The target was the endoribonuclease YbeY from an Acidobacteriota bacterium.

Target sequence: MRPTAVRRRSAPLEVVLLNQQRRRRIPAGRLRRVIQDAARALRVSGEVALVLTSDAPVRRLNARYRHQDKATDVLSFPGPHGGRFAPGVKKRRSRIHSGDSESREVGLGDIVISLDRAARNAPRFGRTLSQELEILTLHGFLHILGYDHETDDGTMDRLESRLRKRLIGTGARSARERPS

Starting minibinder sequence: DEEEEFLELLWRNSNDPRGQRLAIIRDVQGIEDYEEVEELFKSMTHRERALVILRALGFDASDDDFVDVAQ

Predicted structure:
């Protein structure tokens, strides 16, 4: 029983989580919390869809969109407001939402994760599947916010490393984080 | 060839931060105006919006796929 309503004073980021595979158990509460805590730390509000699926759907999406993101175990589809949070100037966007409800209706984007690839990669990095999924979820979340690992000056890597330590804990020690 | 044209359309819209997701929504809903797409989505719940997006992306998504913490 929570004696205070501290957690309810501010609306957390809405996480719409979908499980499209039955092969592996998922740590739904942990994944939802990682995104919500990251959003709170970054002062981001809105909603995110998180889709947990298998290799075939992810491979199909990767081929269909021709996205060259080398994180093939996670794909990110930013919404109209997603890219506004990373370093970079977004001008003349006042017309996107002139209404008062924009903060509640903002869809930040969609994150799609292959549990099959996550399960294969987790032992290579010395961590559990749950930890790997948390890391991929955080990684995808930063992408829908507009951070770009391949084109920035290391800003995403530093931010991700800091958030992983704060929100996820162990397993972040792996020096072989490159294949992500 | 319809699939090829669809992929090319999505590719061309990928340079707009709003492009990929909204192009898919626009095409699936038959709505020409970006602002009308947003107005439609404002009337939906978070789950309804997620289903529309995921189905447009080719997922066989339904209410049964949602995972609640208390589920």
């Amino acid at each position: 029983m929570r004696p205070t309503a501290v957690r309810r004073r501010s609306a957390p980021l809405e996480v719409v989580l979908l499980n499209q595979q039955r092969r592996r158990r998922i740590p739904a509460g942990r994944l939802r919390r990682v995104i919500q805590d990251a959003a709170r730390a970054l002062r981001v509000s809105g909603e995110v869809a998180l889709v947990l699926t298998s290799d075939a759907p992810v491979r199909r999406l990767n081929a269909r969109y021709r996205h060259q993101d080398k994180a093939t175990d996670v794909l990110s589809f930013p919404g109209p407001h997603g890219g506004r949070f990373a370093p970079g100037v977004k001008k003349r966007r006042s017309r996107i939402h002139s209404g008062d409800s924009e903060s509640r209706e903002v869809g930040l984007g969609d994150i799609v994760i292959s549990l099959d690839r996550a399960a294969r990669n987790a032992p290579r990095f010395g961590r559990t599947l749950s930890q790997e999924l948390e890391i991929l979820t955080l990684h995808g979340f930063l992408h829908i916010l507009g951070y770009d690992h391949e084109t920035d000056d290391g800003t995403m890597d530093r931010l991700e490393s800091r958030l992983r330590k704060r929100l996820i804990g162990t397993g972040a020690r792996s020096a072989r984080e490159r294949p992500s | 060839d319809e699939e090829e044209e669809f992929l090319e359309l999505l590719w061309r819209n990928s340079n707009d931060p709003r492009g990929q997701r909204l192009a898919i929504i626009r095409d699936v809903q038959g709505i020409e105006d970006y602002e009308e797409v947003e107005e439609l989505f404002k009337s939906m719940t978070h789950r309804e919006r997620a289903l529309v997006i995921l189905r447009a992306l080719g997922f066989d998504a339904s209410d049964d796929d949602f995972v609640d913490v208390a589920q």

All structures and binding effects described here are a computational model's estimates, and none was measured.

## Candidate 1: positions 3, 18 and 35

The first candidate changed the binder from E to R at position 3, R to K at position 18 and E to Y at position 35. Of the original residues, only R18, in helix 2, had a steady contact, against target P80. The variant was predicted to be a weaker binder than the starting design, which remained the reference. It could not be placed reliably on the target, and no single replacement could be blamed.

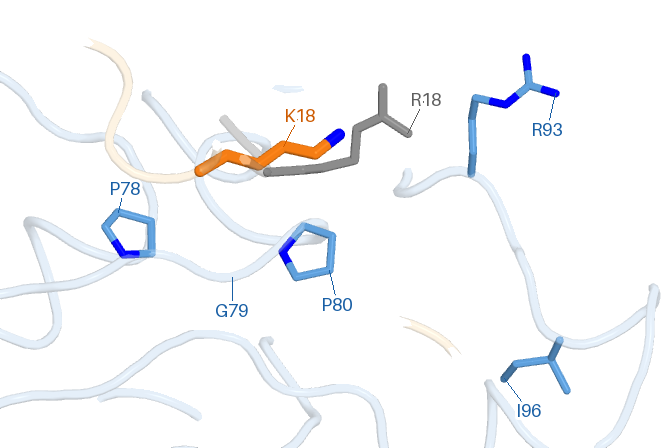
R to K at position 18 near target P80, with the old side chain gray, the new one orange and target residues blue. Only one of the repeated predictions is pictured each time, with dashes for its possible hydrogen bonds; the discussion ignores those that don't recur across predictions.

## Candidate 2: position 11

W to R at position 11 replaced a helix 1 residue that had no consistent contact with the target. Predicted binding appeared unaffected, and the reference stood. The variant's placement was uncertain, so its contacts offered no explanation.

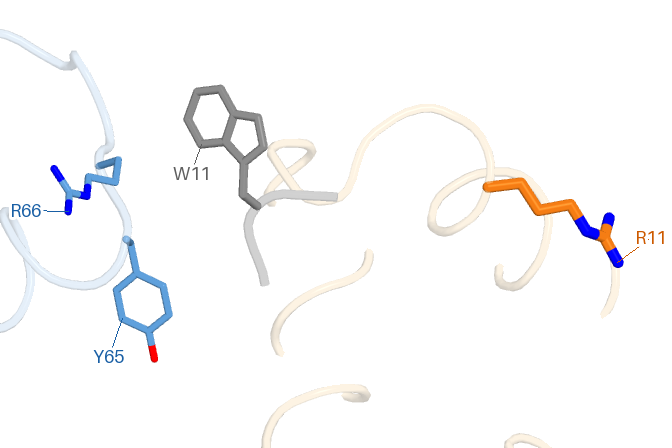
W to R at position 11, overlaid on the earlier pose beside target Y65 and R66.

## Candidate 3: position 54

L to A at position 54 shortened a helix 4 side chain that had rested on target L18 and V51. Against the reference, this replacement likely won on predicted binding, and it was carried forward. Alanine only grazed target L18, but binder L10 now met target P80, and binder R49 hydrogen-bonded to the backbone of target E105. The leucine may have been too bulky to let the helix settle against the target's strands.

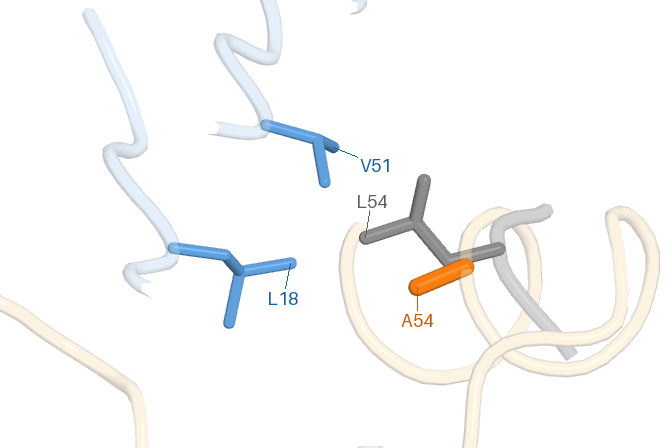
L to A at position 54, with target L18 and V51.

## Candidate 4: position 21

R to E at position 21 reversed a charge in helix 2. The arginine had lain against target F77, formed a salt bridge with D110 and hydrogen-bonded to the backbone of V106. The variant was probably the weaker binder in the model and was dropped. No dependable pose emerged, plausibly because glutamate brought a negative charge toward the target's acidic D110.

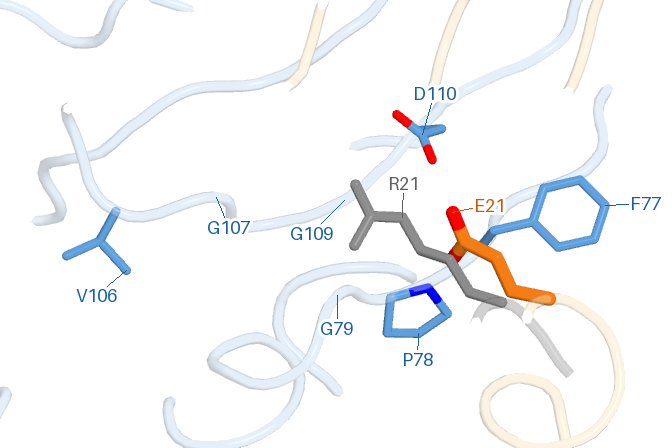
R to E at position 21, with target F77, V106 and D110.

## Candidate 5: positions 24 and 67

This candidate combined I to M at position 24 with V to I at position 67. Binder I24, in helix 2, had touched target Y65. Binder V67, in the C-terminal loop, had touched target L17 and A28 and made backbone hydrogen bonds with L17 and R32.

Computed binding strength seemed higher than for the reference, and both replacements were kept. Methionine reached target F77 as well as Y65, while isoleucine retained the backbone pairing with L17 and added N19 and I26. Binder V69 gained target R32, though R49 lost target E105. Fuller nonpolar packing probably helped, but the two contributions could not be separated.

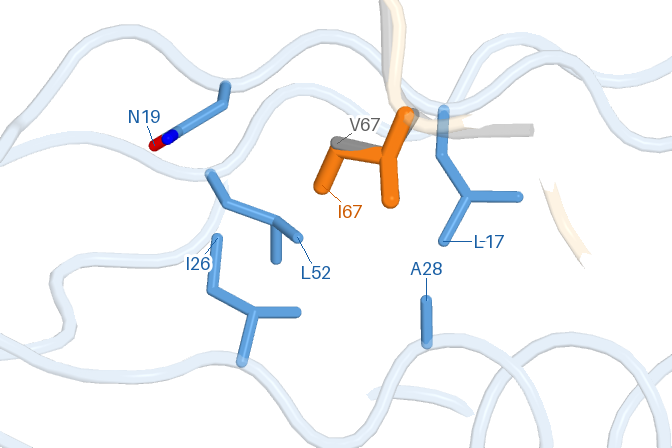
V to I at position 67, with target L17, N19, I26 and A28.

## Candidate 6: position 21

R to M at position 21 removed the arginine that contacted target F77, G79 and the V106 backbone and paired with D110. The variant was predicted to be a stronger binder and became the reference.

Methionine barely reached target F77, and the binder shifted. Its P17 and Q20 gained target F77 and R66, respectively, while its L7 and L10 left P80. The salt bridge was thus dispensable. A neutral residue may have allowed a better seating without the repulsion suspected for glutamate.

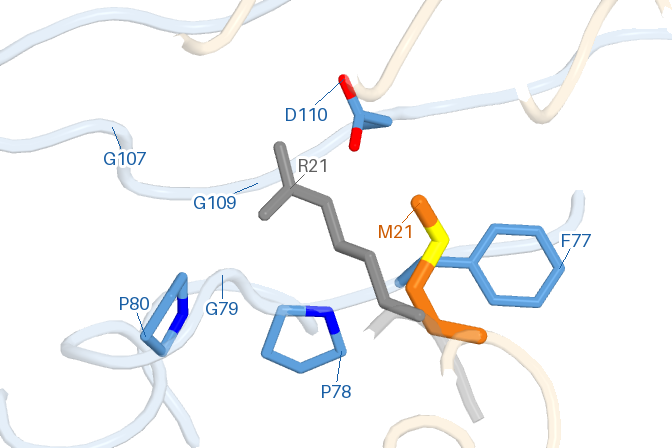
R to M at position 21, with target F77, G79 and D110.

## Candidate 7: positions 41, 53 and 56

The replacements were F to Y at position 41, I to G at position 53 and A to F at position 56. Binder F41, in helix 3, had covered target G79 and P80. In helix 4, I53 had rested on target F77 and D110, and A56 had brushed Y65.

With these replacements, predicted binding appeared greatly diminished, and none was kept. The pose moved: tyrosine had no steady partner, glycine scarcely met target D110, and phenylalanine only skimmed R64 and Y65. Lost packing and a helix loosened by glycine were both plausible causes, though neither was isolated.

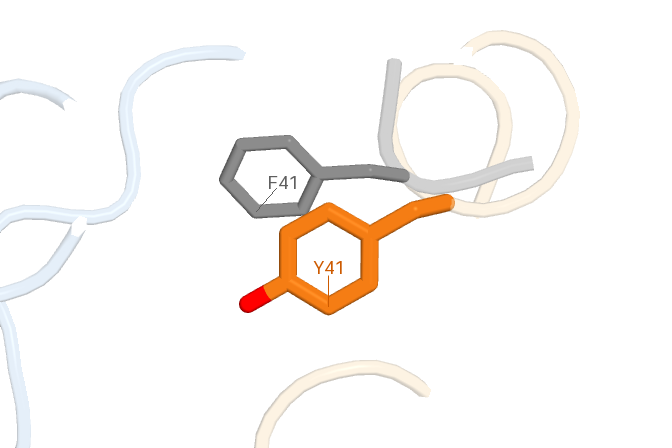
F to Y at position 41, with the old binder overlaid on the new pose and no target residue close enough to draw.

## Candidate 8: positions 18, 53 and 57

This candidate carried R to K at position 18, I to K at position 53 and L to N at position 57. Binder R18 had sat near the like-charged target R92, and I53 against target F77 and D110. Binder L57, in helix 4, had nestled among target T53, P57, V58 and L61.

Against the reference, the trio likely lost heavily on predicted binding and was discarded. The model found no convincing pose. Charged or polar groups at two packed nonpolar positions would be costly to strip of water, although the replacement at position 18 could also have contributed.

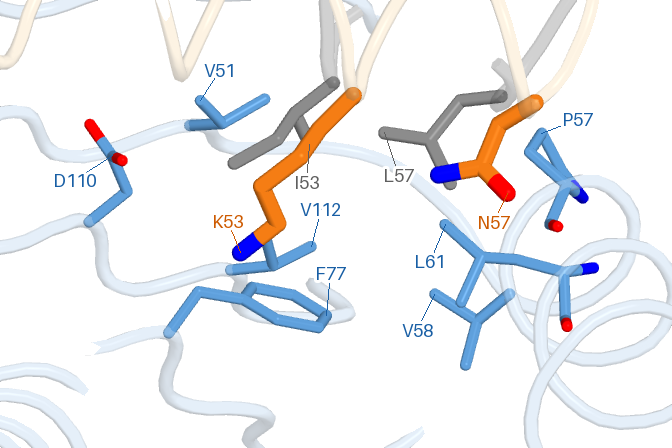
L to N at position 57 and I to K at position 53, overlaid on the earlier pose near target V58, L61, F77 and D110.

## Candidate 9: positions 46, 57 and 59

Here the binder changed from H to S at position 46, L to M at position 57 and F to L at position 59. Its H46, in helix 4, had touched target V16 and hydrogen-bonded to E47. Its L57 had occupied the patch around target V58 and L61, and the loop residue F59 had met target Q20, T53 and P57.

The variant was probably the stronger binder in the model, and it became the reference. Serine preserved the histidine's contacts, methionine extended to target V112, and leucine gave up T53. Binder R49, A50 and A54 gained target D110, L18 and Q20, respectively, though I53 lost F77. Two smaller side chains and a flexible one may together have let helix 4 fit more closely.

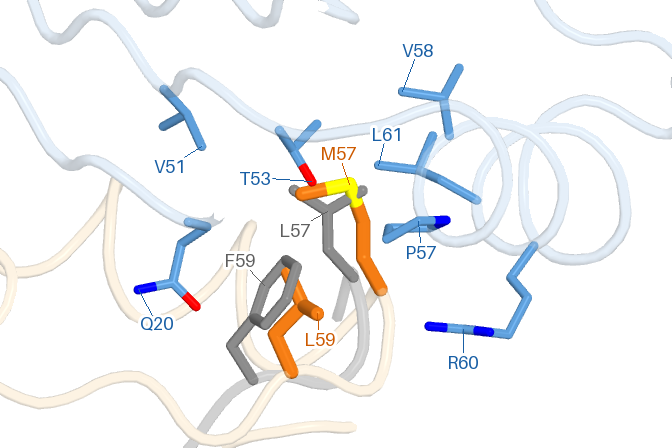
L to M at position 57 and F to L at position 59, with target Q20, T53, P57, V58 and L61.

## Candidate 10: position 14

S to A at position 14 altered a loop residue lying against target H67. Computed binding strength seemed level with the reference, which was retained. Alanine touched target R66 as well as H67, suggesting that the hydroxyl mattered little.

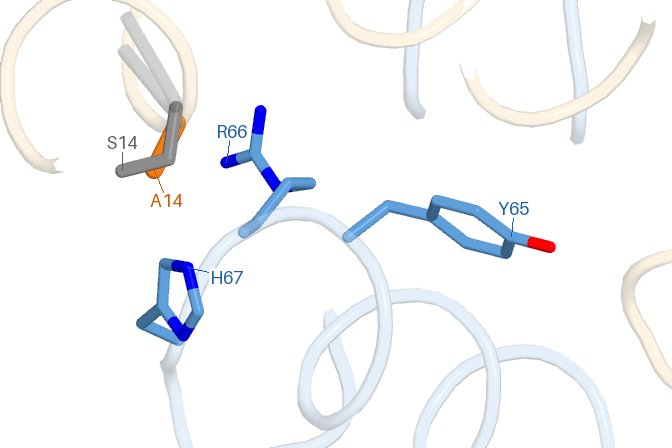
S to A at position 14, with target R66 and H67.

## Candidate 11: position 69

V to P at position 69 replaced a residue near the binder's C terminus that had grazed target R32. The variant was predicted to bind no differently and was not adopted. Proline lay more fully against target R32, but this contact was probably too peripheral to matter.

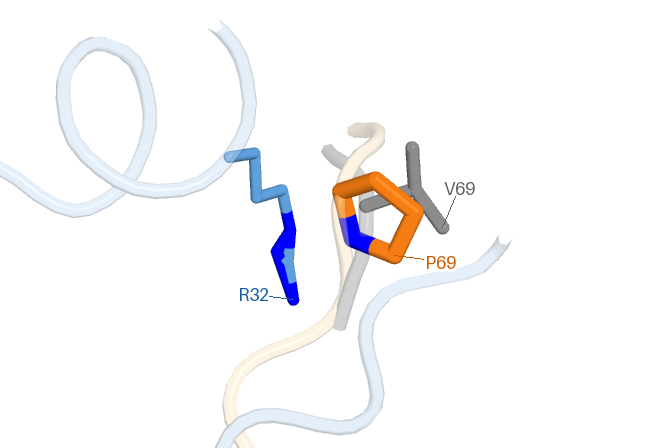
V to P at position 69, with target R32.

## Candidate 12: position 23

A to G at position 23 removed a helix 2 methyl group resting on target Y65. Predicted binding appeared unaffected, and the reference stayed. Glycine hardly touched the ring, so the methyl contact seemed to contribute little.

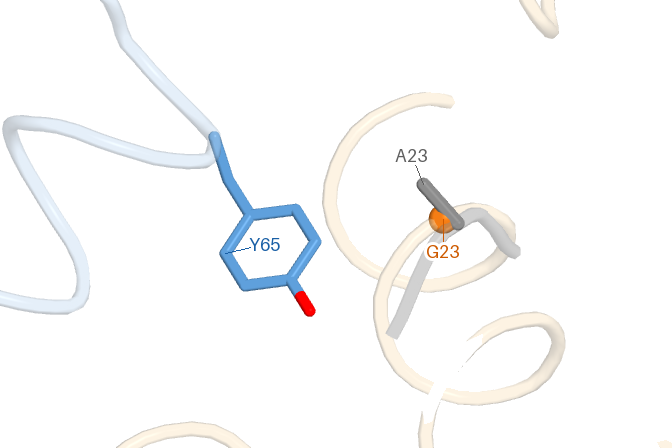
A to G at position 23, with target Y65.

## Candidate 13: positions 65 and 66

D to I at position 65 and F to K at position 66 changed the C-terminal loop. Binder D65 had paired its backbone with target N19, hydrogen-bonded to Q20 and formed a salt bridge with R22. Binder F66 had covered target V16 and L18.

Against the reference, the pair likely lost on predicted binding and was set aside. Isoleucine touched target L18 and Q20 but made none of the polar bonds, and lysine only brushed L17, L18 and N19. Either mismatch could have weakened the loop's hold along the target strand.

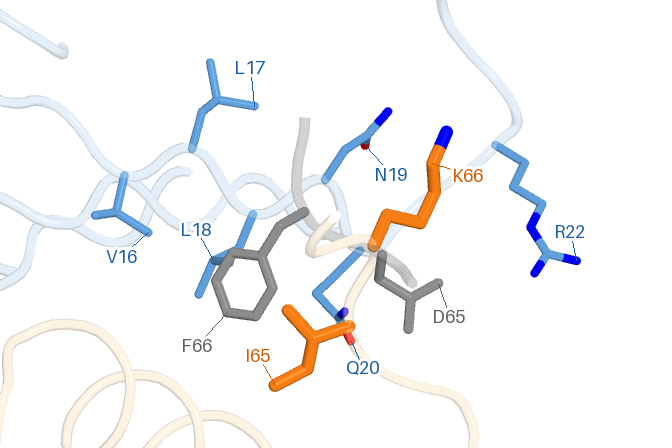
D to I at position 65 and F to K at position 66, with target V16, L18, N19, Q20 and R22.

## Candidate 14: position 56

A to G at position 56 trimmed a helix 4 residue that leaned on target Y65. The variant was probably an equally good binder in the model, and the reference was unchanged. The contact faded, suggesting that this methyl group was also expendable.

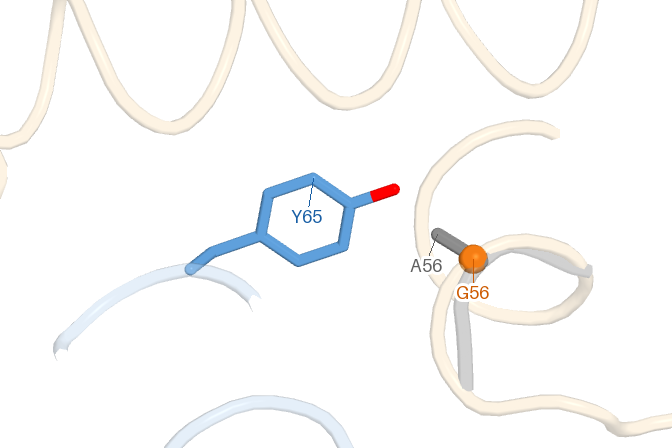
A to G at position 56, with target Y65.

## Candidate 15: position 68

D to E at position 68 lengthened a loop residue in light contact with target R32. Computed binding strength seemed level with the reference, so aspartate stayed. Glutamate touched the arginine just as lightly, its extra reach yielding no salt bridge.

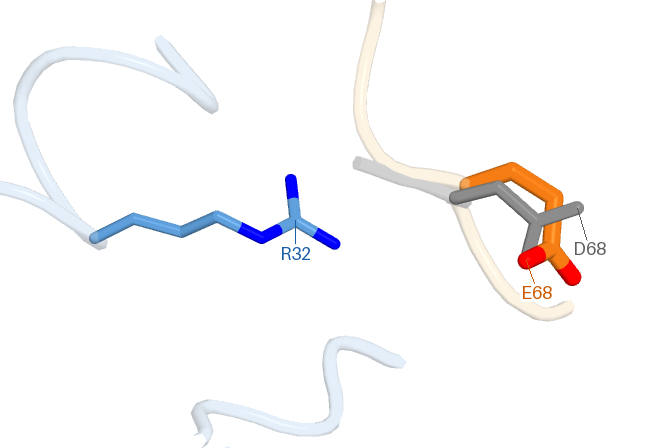
D to E at position 68, with target R32.

## Candidate 16: positions 10, 23 and 68

L to I at position 10 joined A to G at position 23 and D to E at position 68. Binder L10, in helix 1, had no steady partner, while A23 touched target Y65 and D68 grazed target R32. The variant was predicted to match the reference and was not kept. Isoleucine stayed clear of the target, and the other two made only faint contacts, as they had separately.

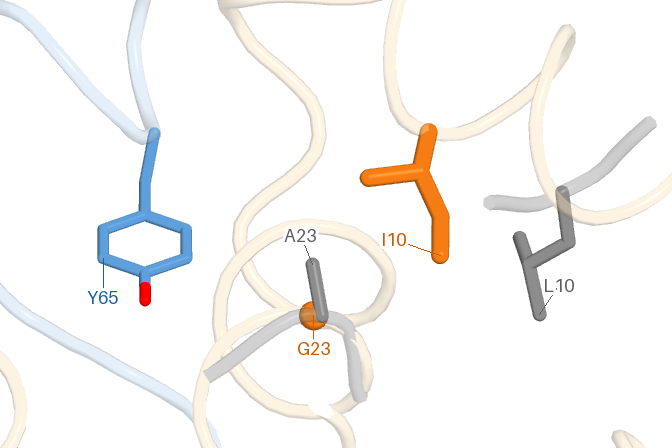
A to G at position 23 and L to I at position 10, with target Y65.

## Candidate 17: position 23

A to E at position 23 put an acidic residue where alanine had met target Y65. Predicted binding appeared unaffected, and alanine was retained. Glutamate also lay against the ring. Tolerance of both glycine and glutamate suggested a partly exposed site.

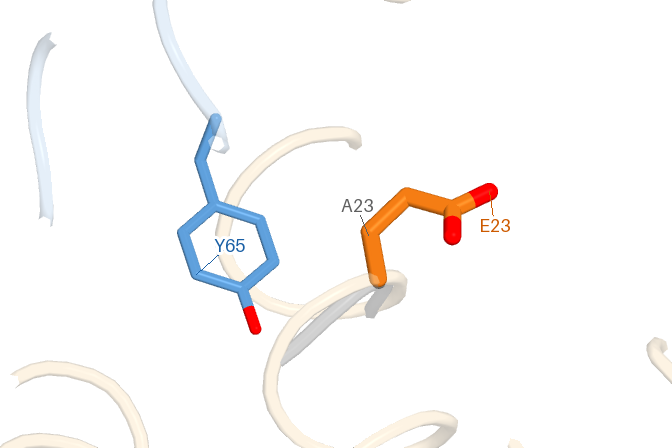
A to E at position 23, with target Y65.

## Candidate 18: position 67

I to M at position 67 replaced the side chain packed against target L17, N19, I26 and A28. It likely tied with the reference on predicted binding and was not adopted. Methionine kept those contacts and the backbone hydrogen bonds with target L17 and R32, so nonpolar bulk seemed to matter more than branching.

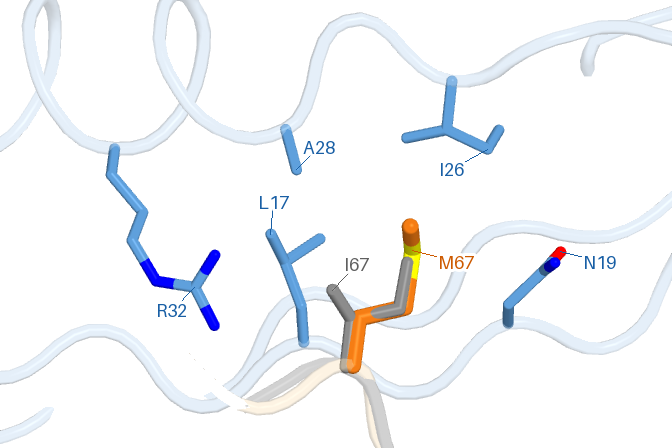
I to M at position 67, with target L17, N19, I26, A28 and R32.

## What the predictions favored

The best design was candidate 9, which had a confidently modelled interface and was predicted to bind far better than the start. It carried M21, M24, S46, A54, M57, L59 and I67.

Final sequence: DEEEEFLELLWRNSNDPRGQMLAMIRDVQGIEDYEEVEELFKSMTSRERALVIARAMGLDASDDDFIDVAQ

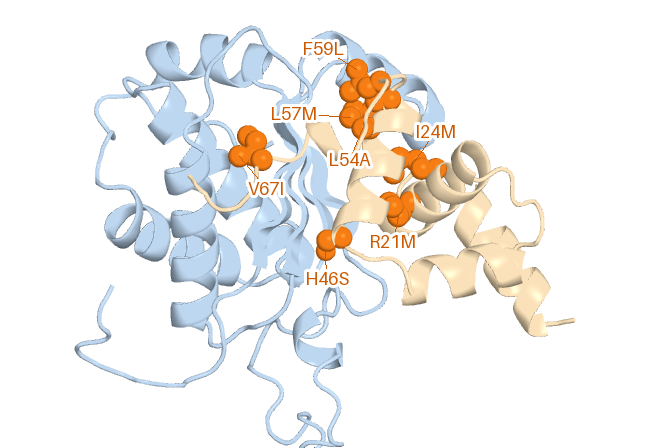
The final complex, with the target pale blue, the binder pale orange and side chains that differ from the start as orange spheres.

The predictions favored flexible nonpolar side chains against the target's hydrophobic patches: binder M24 on target L61, Y65 and F77, and binder M57 on target V58, L61 and V112. Nearby, they favored a small residue at position 54 and neutral methionine over either charged residue tried at position 21. The model also retained binder F41 on target G79 and P80, binder I53 against target D110, and a hydrogen bond from position 46 to target E47.

Along the target strand around L18, the favored binder loop offered backbone hydrogen bonds, an acidic D65 for target Q20 and R22, an aromatic F66 for V16 and L18, and isoleucine or methionine at position 67. Positions 14, 23, 56, 68 and 69 tolerated modest changes without predicted gain.

The clearest feature to avoid was an acid at position 21. On the less certain evidence of combined replacements, the predictions also disfavored glycine or lysine at position 53, a polar residue at 57, and giving up the charge at 65 together with the ring at 66.